Biochemist: Let's start with what we have. The target is an outer membrane protein beta-barrel domain-containing protein from Flavihumibacter, and the binder is a nanobody, numbered sequentially along its chain.

Target sequence: MKQIITCLGFFAIVSVANAQVPKGSLLVGGTMGMNSNNVSSGSGSGNTSSNFSIAPRISYAVANNLLLSGKAGFDFNQTKYENGQNLKNNGVNLGLFAKKLIPIKGAFGWYPELGVSVFTGKQQYLNVVGQRVEMHNKGFSTGITPGLYYQAGSRFLVNVEFGGLQFSSSRSENESNDLINKTRGIGFSLFQTFQLGFDFIIK

Starting nanobody: QVQLVESGGGLVQSGDSLRLSCTASGRISNFLAMGWYRQAPGKRRELVADINSDGSTNYADSVKGRFTISRDNTKDTVYLQMNSLKPEDTAVYYCNALGFQNYFNYWGKGTQVTVSS

Predicted starting complex, target first:
Amino acid sequence: MKQIITCLGFFAIVSVANAQVPKGSLLVGGTMGMNSNNVSSGSGSGNTSSNFSIAPRISYAVANNLLLSGKAGFDFNQTKYENGQNLKNNGVNLGLFAKKLIPIKGAFGWYPELGVSVFTGKQQYLNVVGQRVEMHNKGFSTGITPGLYYQAGSRFLVNVEFGGLQFSSSRSENESNDLINKTRGIGFSLFQTFQLGFDFIIK
Amino acid sequence: QVQLVESGGGLVQSGDSLRLSCTASGRISNFLAMGWYRQAPGKRRELVADINSDGSTNYADSVKGRFTISRDNTKDTVYLQMNSLKPEDTAVYYCNALGFQNYFNYWGKGTQVTVSS
Repeated sequence: MKQIITCLGFFAIVSVANAQVPKGSLLVGGTMGMNSNNVSSGSGSGNTSSNFSIAPRISYAVANNLLLSGKAGFDFNQTKYENGQNLKNNGVNLGLFAKKLIPIKGAFGWYPELGVSVFTGKQQYLNVVGQRVEMHNKGFSTGITPGLYYQAGSRFLVNVEFGGLQFSSSRSENESNDLINKTRGIGFSLFQTFQLGFDFIIK
Repeated sequence: QVQLVESGGGLVQSGDSLRLSCTASGRISNFLAMGWYRQAPGKRRELVADINSDGSTNYADSVKGRFTISRDNTKDTVYLQMNSLKPEDTAVYYCNALGFQNYFNYWGKGTQVTVSS
């Protein structure tokens, strides 16, 4: 079976007013994502992987169009195999972010977002004899992510983030807290991943 | 989010070659790193080789010159070419990926490689 990827699209920009988030503004918002993939095997062992994520955030404008944010992310992944086995992965991350909103035209603009976050998660795998095993991992990440925003009303912003430059360090442990591995990476991706978000200005 | 499927393991004789493949259910360009680990009975899982998103590679000293890791982004697959296999290379070989977004280490279920003398 082919992979099924859900993508988010952009709509045309309506130029009504310049986007502005004044110093002192307090915003609440978040991002959400869903996707589902099917993987077929030549041996008849196909699977379907589903992912759901939600990341509430609170932001404060320390200067005009300069936001500091705290984000909490929650990720839920489930993989179902044709033989009825079901593997679940769950993760939590917490991060601090800064973004600078840079208007382009009207209500539309872009931003770089710089952030650091820590994460922990539980992941289930099948070993070579088909038994379910659990591992947990934790680590940190830092990076810079570009985004586009649109102010859809005086108090409502929507945004999309895509790609960025990321450095991450992660360690995996078995159920007995024995270290299995450490993995570090640095990478750049653009237009390969998308996250849709929103913010509402409450002050 | 990501499933990793290994293939290519088996029973071979000392001196033989074997190629392992690991195919991801998503685009491998979305990973900061991908690699191969192995675990022999009673031992810790150890790094064999990895490849970063920029193409740089690292190898364990015990496999340098014999093993080669490579990636094919168009097929979302990472390969481990294992030449001049020794009985000491006998282990379960696992594919691993470090996620770009949520920073998870993703693991395949492993494939058995057995090298007889």

How does the starting design sit?

Structural biologist: Mostly against the barrel's strands, on a surface rich in serine, asparagine and glycine, with a few hydrophobic residues such as Ile186 and Phe119. In the model, binder CDR3 covers the middle: Phe100 lies near target Gly187 and Ser189, Phe104 against Asp75, Gly91 and Gln123, and Asn105 hydrogen-bonds to Ser170 and Thr183. CDR1 and CDR2 sit near Ile186, and framework Trp107 rests on Tyr125 and Asn181. All of this, structures and outcomes alike, is computed; nothing has been measured, so whether any design really binds is unknown.

Biochemist: The first variant carries L32H, in CDR1. What happens when that leucine becomes histidine?

Structural biologist: The swap is predicted to weaken binding, so the starting design remains the running best. Leu32 rests on target Gln166, Ser168, Gly185, Ile186 and Gly187. For His32 the model gives no placement worth trusting, so its contacts can't be read. A likely reason is that histidine is more polar than leucine and suits the neighbourhood of Ile186 less well.

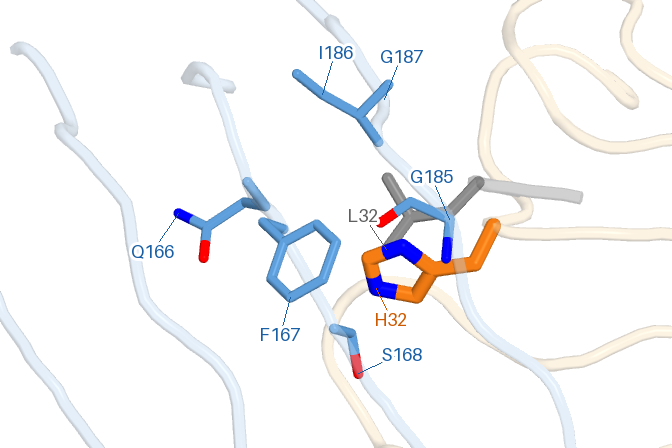
Close-up of L32H, with the old side chain in gray, the new one in orange and target residues, including Gln166, Ile186 and Gly187, in blue. In every panel, a dashed line is a polar contact in that particular model; a bond that most other predictions lack is treated as absent in the text.

Biochemist: Next is D54L, in CDR2: an acidic side chain replaced by a greasy one. How does it fare?

Structural biologist: It brings a large predicted gain and becomes the running best. Asp54 has no lasting contact with the target, whereas Leu54 lies against target Ile186. The probable explanation is simple: a hydrophobic side chain suits a hydrophobic neighbour better than a charged one does.

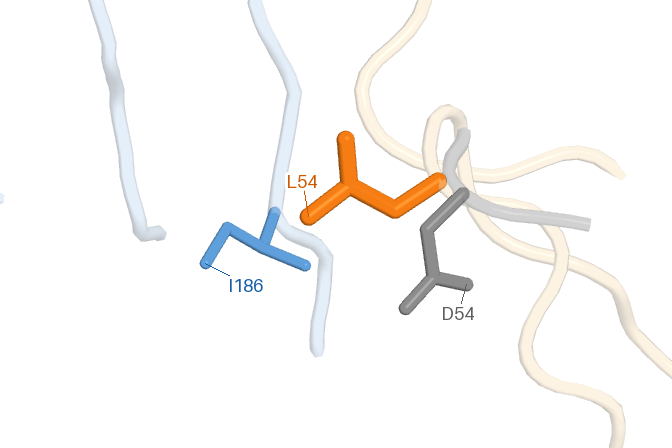
Close-up of D54L beside target Ile186.

Biochemist: Stay at that position. L54K swaps the new leucine for a long, positively charged lysine. What is the outcome?

Structural biologist: It is expected to hurt, and Leu54 stays. Lys54 loses the contact with target Ile186 and finds no steady replacement. Binder Asn30 also loses its hydrogen bond to Ser189. Lysine's charge probably gains nothing beside an isoleucine.

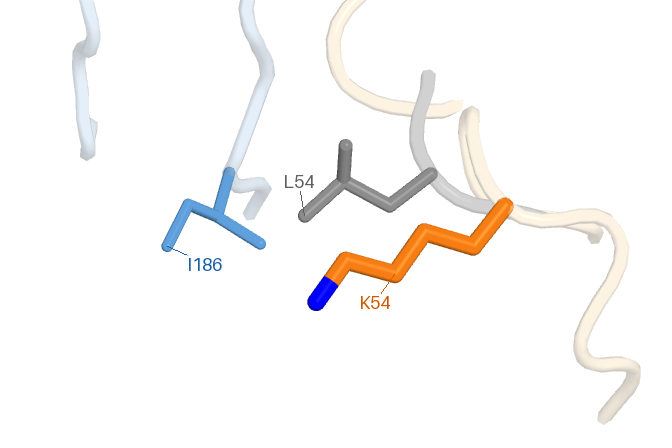
Close-up of L54K beside target Ile186.

Biochemist: Now a double variant: S53L in CDR2 together with F100I in CDR3. What do the predictions say?

Structural biologist: The pair is predicted to be harmful, so neither swap is kept. At position 53 the backbone-to-backbone hydrogen bond with target Ile186 survives, and Leu53 adds contact with Gly187. At position 100, phenylalanine's broad contact with Gly163, Gly164, Gln166, Gly187, Phe188 and Ser189 shrinks to faint touches on Gln166, Ser189 and Thr193. Isoleucine's smaller, non-aromatic side chain may account for the loss, but the two swaps were never separated.

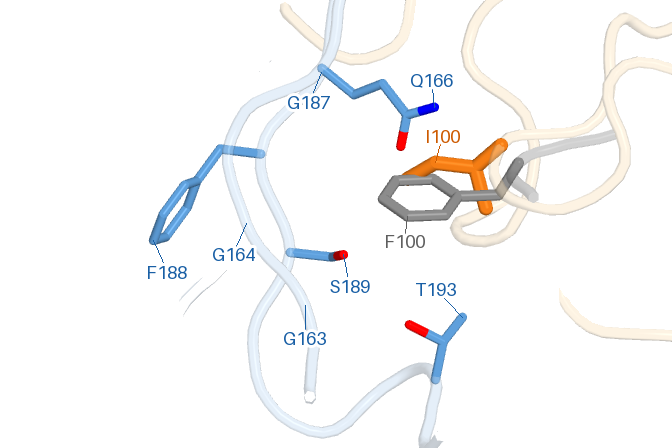
Close-up of F100I, with target residues including Gln166, Gly187, Phe188 and Ser189.

Biochemist: R27Q is next, in CDR1, trading a positive charge for a neutral amide. What does it do?

Structural biologist: It is predicted to be harmless, with binding about the same, and the running best keeps Arg27. Arginine only grazes target Gln192, and glutamine only grazes Asn37. With so little contact either way, this position probably has little influence.

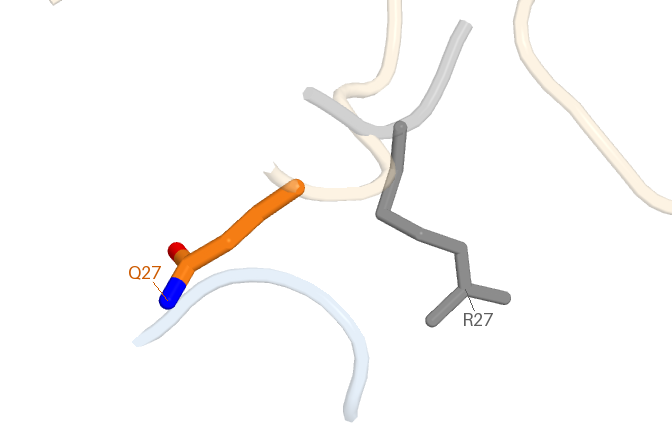
Close-up of R27Q, with the old binder laid onto the new pose and no target residue close enough to be drawn.

Biochemist: Back to CDR3 for N105S, which shortens a polar side chain. What is the result?

Structural biologist: A predicted loss, so Asn105 stays. Its backbone hydrogen bond to target Gln123 persists in Ser105, but the side-chain hydrogen bonds to Ser172 and Asn181 disappear. Serine is probably too short to replace them.

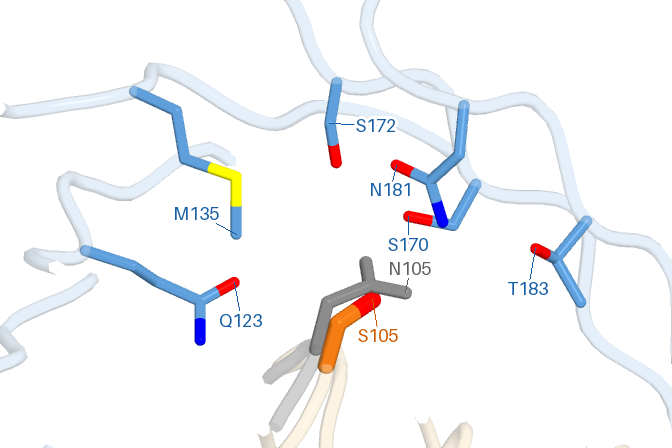
Close-up of N105S, with target residues including Gln123, Ser172 and Asn181.

Biochemist: Then Y103G, also in CDR3, which removes a whole aromatic side chain. Where does that leave us?

Structural biologist: With a design predicted to bind more strongly, and a new running best. Tyr103 touches target Phe119, Ser141 and Ser168 and hydrogen-bonds to Ser141; all of that goes. Gly103 keeps the backbone hydrogen bond to Asn137 and adds one to Ser170. Elsewhere, Phe100 gains a backbone hydrogen bond to Gln166. On balance, the contacts don't clearly explain why losing so much side chain should help.

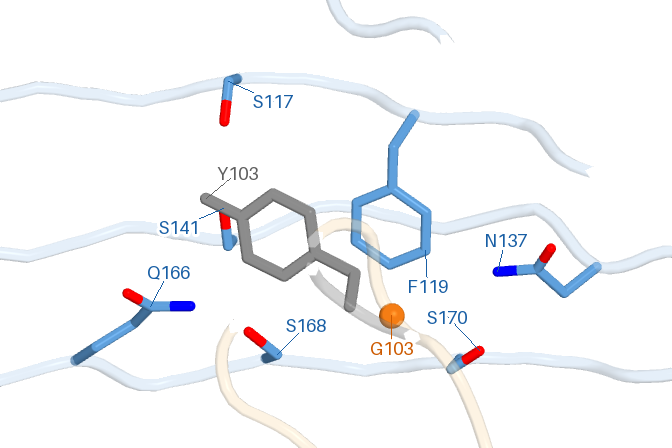
Close-up of Y103G, with target residues including Phe119, Asn137, Ser141 and Ser170.

Biochemist: The next variant pairs G103Y, which restores the tyrosine, with F104N beside it. How does the pair do?

Structural biologist: It is predicted to weaken binding greatly, so Gly103 and Phe104 remain. Tyr103 now reaches target Asp75, Gly91 and Phe119 but loses the backbone hydrogen bond to Ser170. Phe104 had lain across Asn89, Asn90, Gly91 and Gln123; Asn104 holds nothing steadily. Losing that aromatic surface plausibly matters, though this variant can't divide the blame between the swaps.

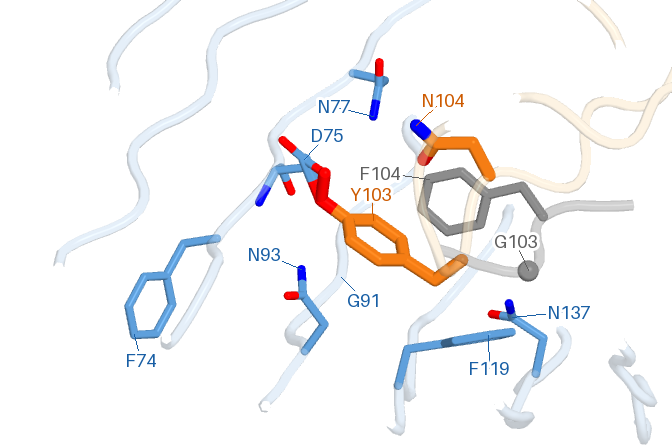
Close-up of G103Y and F104N, with target residues including Asp75, Gly91, Phe119 and Asn137.

Biochemist: G103R comes alone, putting a large, positively charged side chain where the glycine is. What is predicted?

Structural biologist: A large loss, so glycine stays. Arg103 gains contact with target Phe119 and Ser141, but the backbone hydrogen bonds to Asn137 and Ser170 vanish. Arginine's charge also finds no acidic partner here, which may add to the cost.

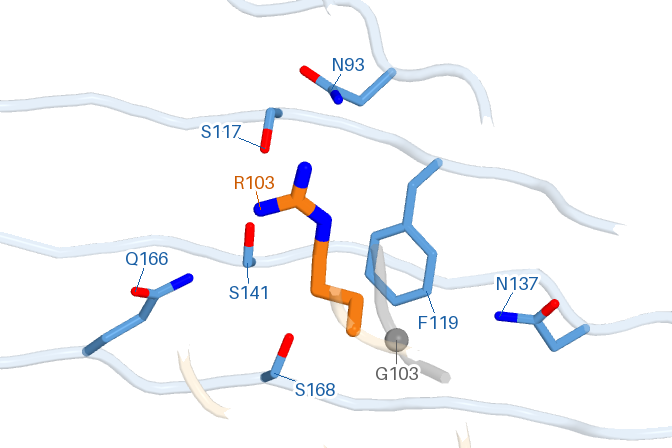
Close-up of G103R, with target residues including Phe119, Asn137 and Ser141.

Biochemist: Another pair: L54V in CDR2, a trim to a smaller hydrophobic residue, and F104E in CDR3, an aromatic replaced by an acid. What is the verdict?

Structural biologist: Together they are expected to hurt badly, and neither is carried forward. Val54 makes only slight contact with target Ile186. Glu104 forms a hydrogen bond to Asn77 but gives up phenylalanine's contact with Asn89, Asn90, Gly91 and Gln123. One hydrogen bond probably doesn't repay that lost aromatic surface, although the valine may contribute to the harm.

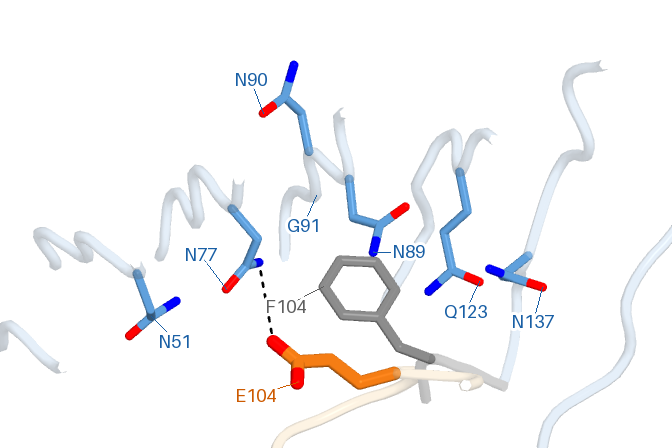
Close-up of F104E, with target residues including Asn77, Asn89, Gly91 and Gln123.

Biochemist: Now N96Q and N105H, both in CDR3. One lengthens an amide and the other brings in an aromatic ring that is still polar. What happens?

Structural biologist: The pair is predicted to be helpful and becomes the running best. Asn96 only brushes target Asn181 and Thr183, while Gln96 hydrogen-bonds to Thr183. At 105, the backbone hydrogen bond to Gln123 and the side-chain one to Asn181 are retained. His105 gives up Asn105's hydrogen bond to Thr183, but gains hydrogen bonds to Ser170 and contact with Ser170 and Ser172. Histidine may suit this polar patch by offering both ring surface and hydrogen bonding, but the two swaps share the credit.

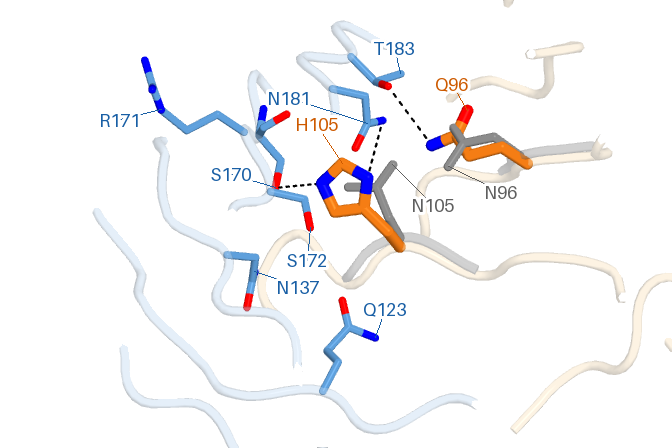
Close-up of N105H and N96Q, with target residues including Gln123, Ser170, Asn181 and Thr183.

Biochemist: The following variant has N30Q in CDR1 and H105N, which returns position 105 to asparagine while Gln96 stays. And the outcome?

Structural biologist: A predicted loss, so the running best keeps Asn30 and His105. Gln30 still touches target Gln192 and adds a hydrogen bond to it. Asn105 keeps hydrogen bonds to Gln123, Ser170 and Asn181 and gains one to Ser172, but loses histidine's contact with Ser170 and Ser172. The smaller, non-aromatic side chain is a plausible cause, with N30Q a possible contributor.

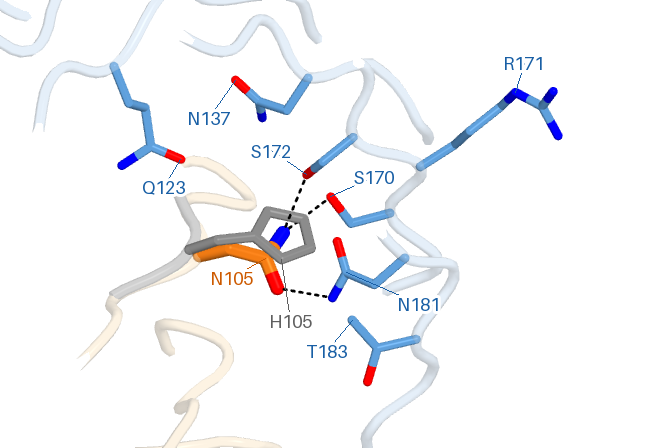
Close-up of H105N, with target residues including Gln123, Ser170, Ser172 and Asn181.

Biochemist: F104H is tried by itself, one aromatic for a more polar one. How does it compare?

Structural biologist: It is predicted to be harmful, and Phe104 stays. His104 gains a hydrogen bond to target Asp75 and still touches Gln123, but loses contact with Asn89, Asn90 and Gly91. So being aromatic isn't enough here; phenylalanine's larger, less polar ring probably covers this surface better.

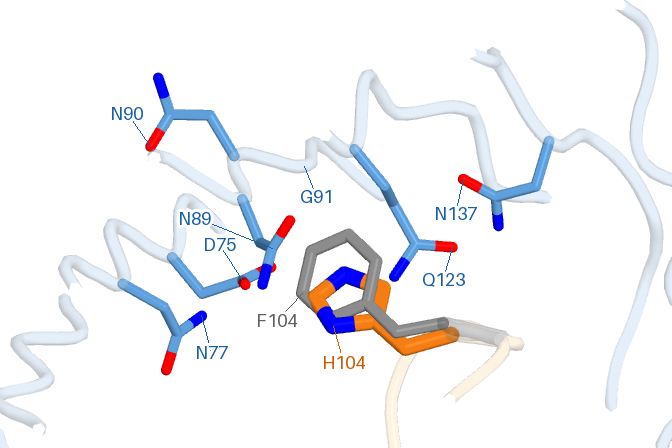
Close-up of F104H, with target residues including Asp75, Asn89, Gly91 and Gln123.

Biochemist: N30Q returns, this time with S53Q in CDR2. What do we see?

Structural biologist: The pair is predicted to strengthen binding and sets a new running best. Gln30 makes less contact with target Gln192 than Asn30 did. Gln53 keeps the backbone-to-backbone hydrogen bond with Ile186, reaches Gly187 and Phe188, and hydrogen-bonds to the backbone of Phe188. The longer side chain at 53 is the likelier source of the gain, but neither swap was tested alone.

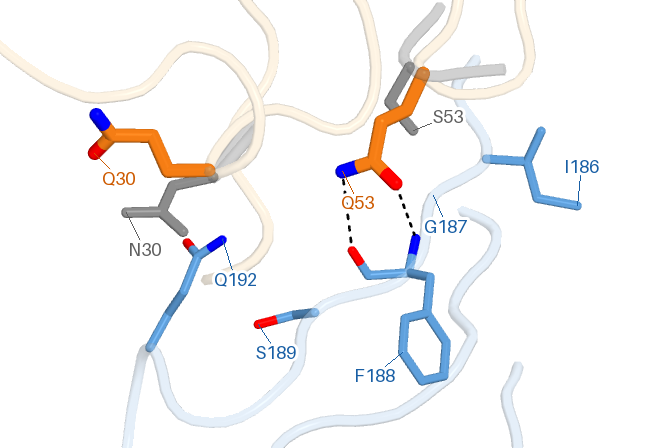
Close-up of S53Q and N30Q, with target residues including Ile186, Gly187, Phe188 and Gln192.

Biochemist: And H105R, replacing the CDR3 histidine with a longer, charged side chain?

Structural biologist: It carries a large predicted loss, so His105 remains. Arg105 forms hydrogen bonds to target Ser170, Ser172, Asn181 and Thr183, yet the whole pose shifts. Leu32 loses its backbone hydrogen bond with Ile186, and Asn52 loses its contact there. Arginine's size and charge may be hard to accommodate, even with so many hydrogen bonds.

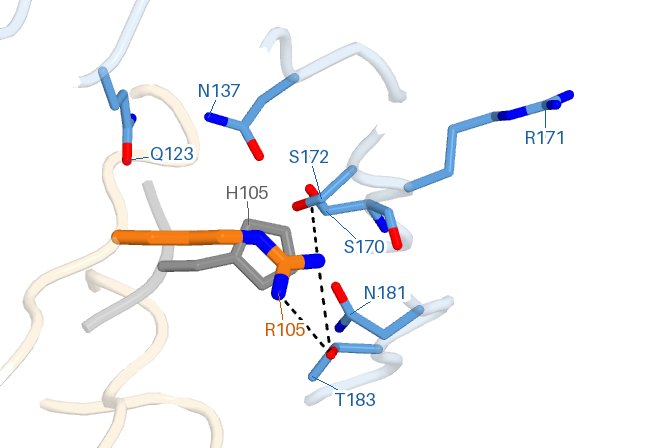
Close-up of H105R, with target residues including Asn137, Ser170, Asn181 and Thr183.

Biochemist: So which design finishes as the overall best?

Structural biologist: The variant with N30Q and S53Q, which also carries D54L, N96Q, Y103G and N105H. It is predicted to bind far better than the starting design, and its modelled interface is confident.

Final nanobody: QVQLVESGGGLVQSGDSLRLSCTASGRISQFLAMGWYRQAPGKRRELVADINQLGSTNYADSVKGRFTISRDNTKDTVYLQMNSLKPEDTAVYYCQALGFQNGFHYWGKGTQVTVSS

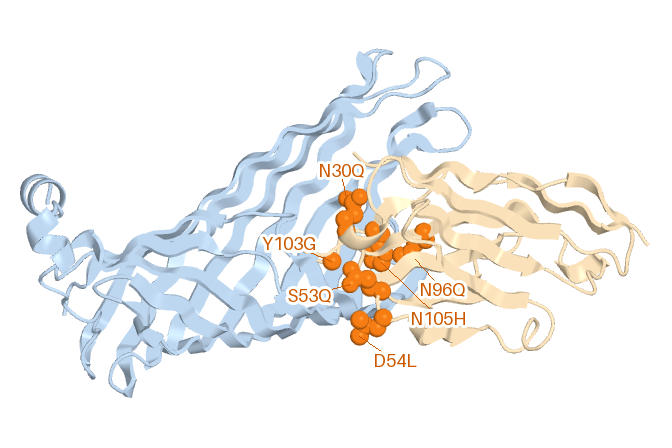
The whole final complex, with the target in pale blue, the binder in pale orange and the side chains that differ from the start as orange spheres.

Biochemist: What does this target want from a binder, then?

Structural biologist: The predictions favor a hydrophobic side chain at 54, beside target Ile186: leucine beats aspartate and lysine, while valine was seen only alongside F104E. Leucine is also preferred over histidine at 32. At 104 they favor phenylalanine across Asn89 to Gly91 and Gln123. Histidine alone loses there, and asparagine and glutamate lose in pairs. Phenylalanine at 100 looks useful too, but isoleucine was tried only with S53L.

At 103, glycine is favored over tyrosine and arginine, with its backbone bonded to Asn137 and Ser170. At 105, the pattern points to a mid-sized polar side chain that can hydrogen-bond around Ser170 and Asn181. Histidine looks best, though its comparisons with asparagine always came with another swap; serine falls short of asparagine, and arginine is much worse than histidine. Glutamine at 53 and 96 looks promising, but neither was isolated. Position 27 seems to matter little.

What to avoid, on these predictions, is charge at 54, 103 or 105, and polar replacements for Phe104. A new hydrogen bond doesn't reliably make up for lost surface contact.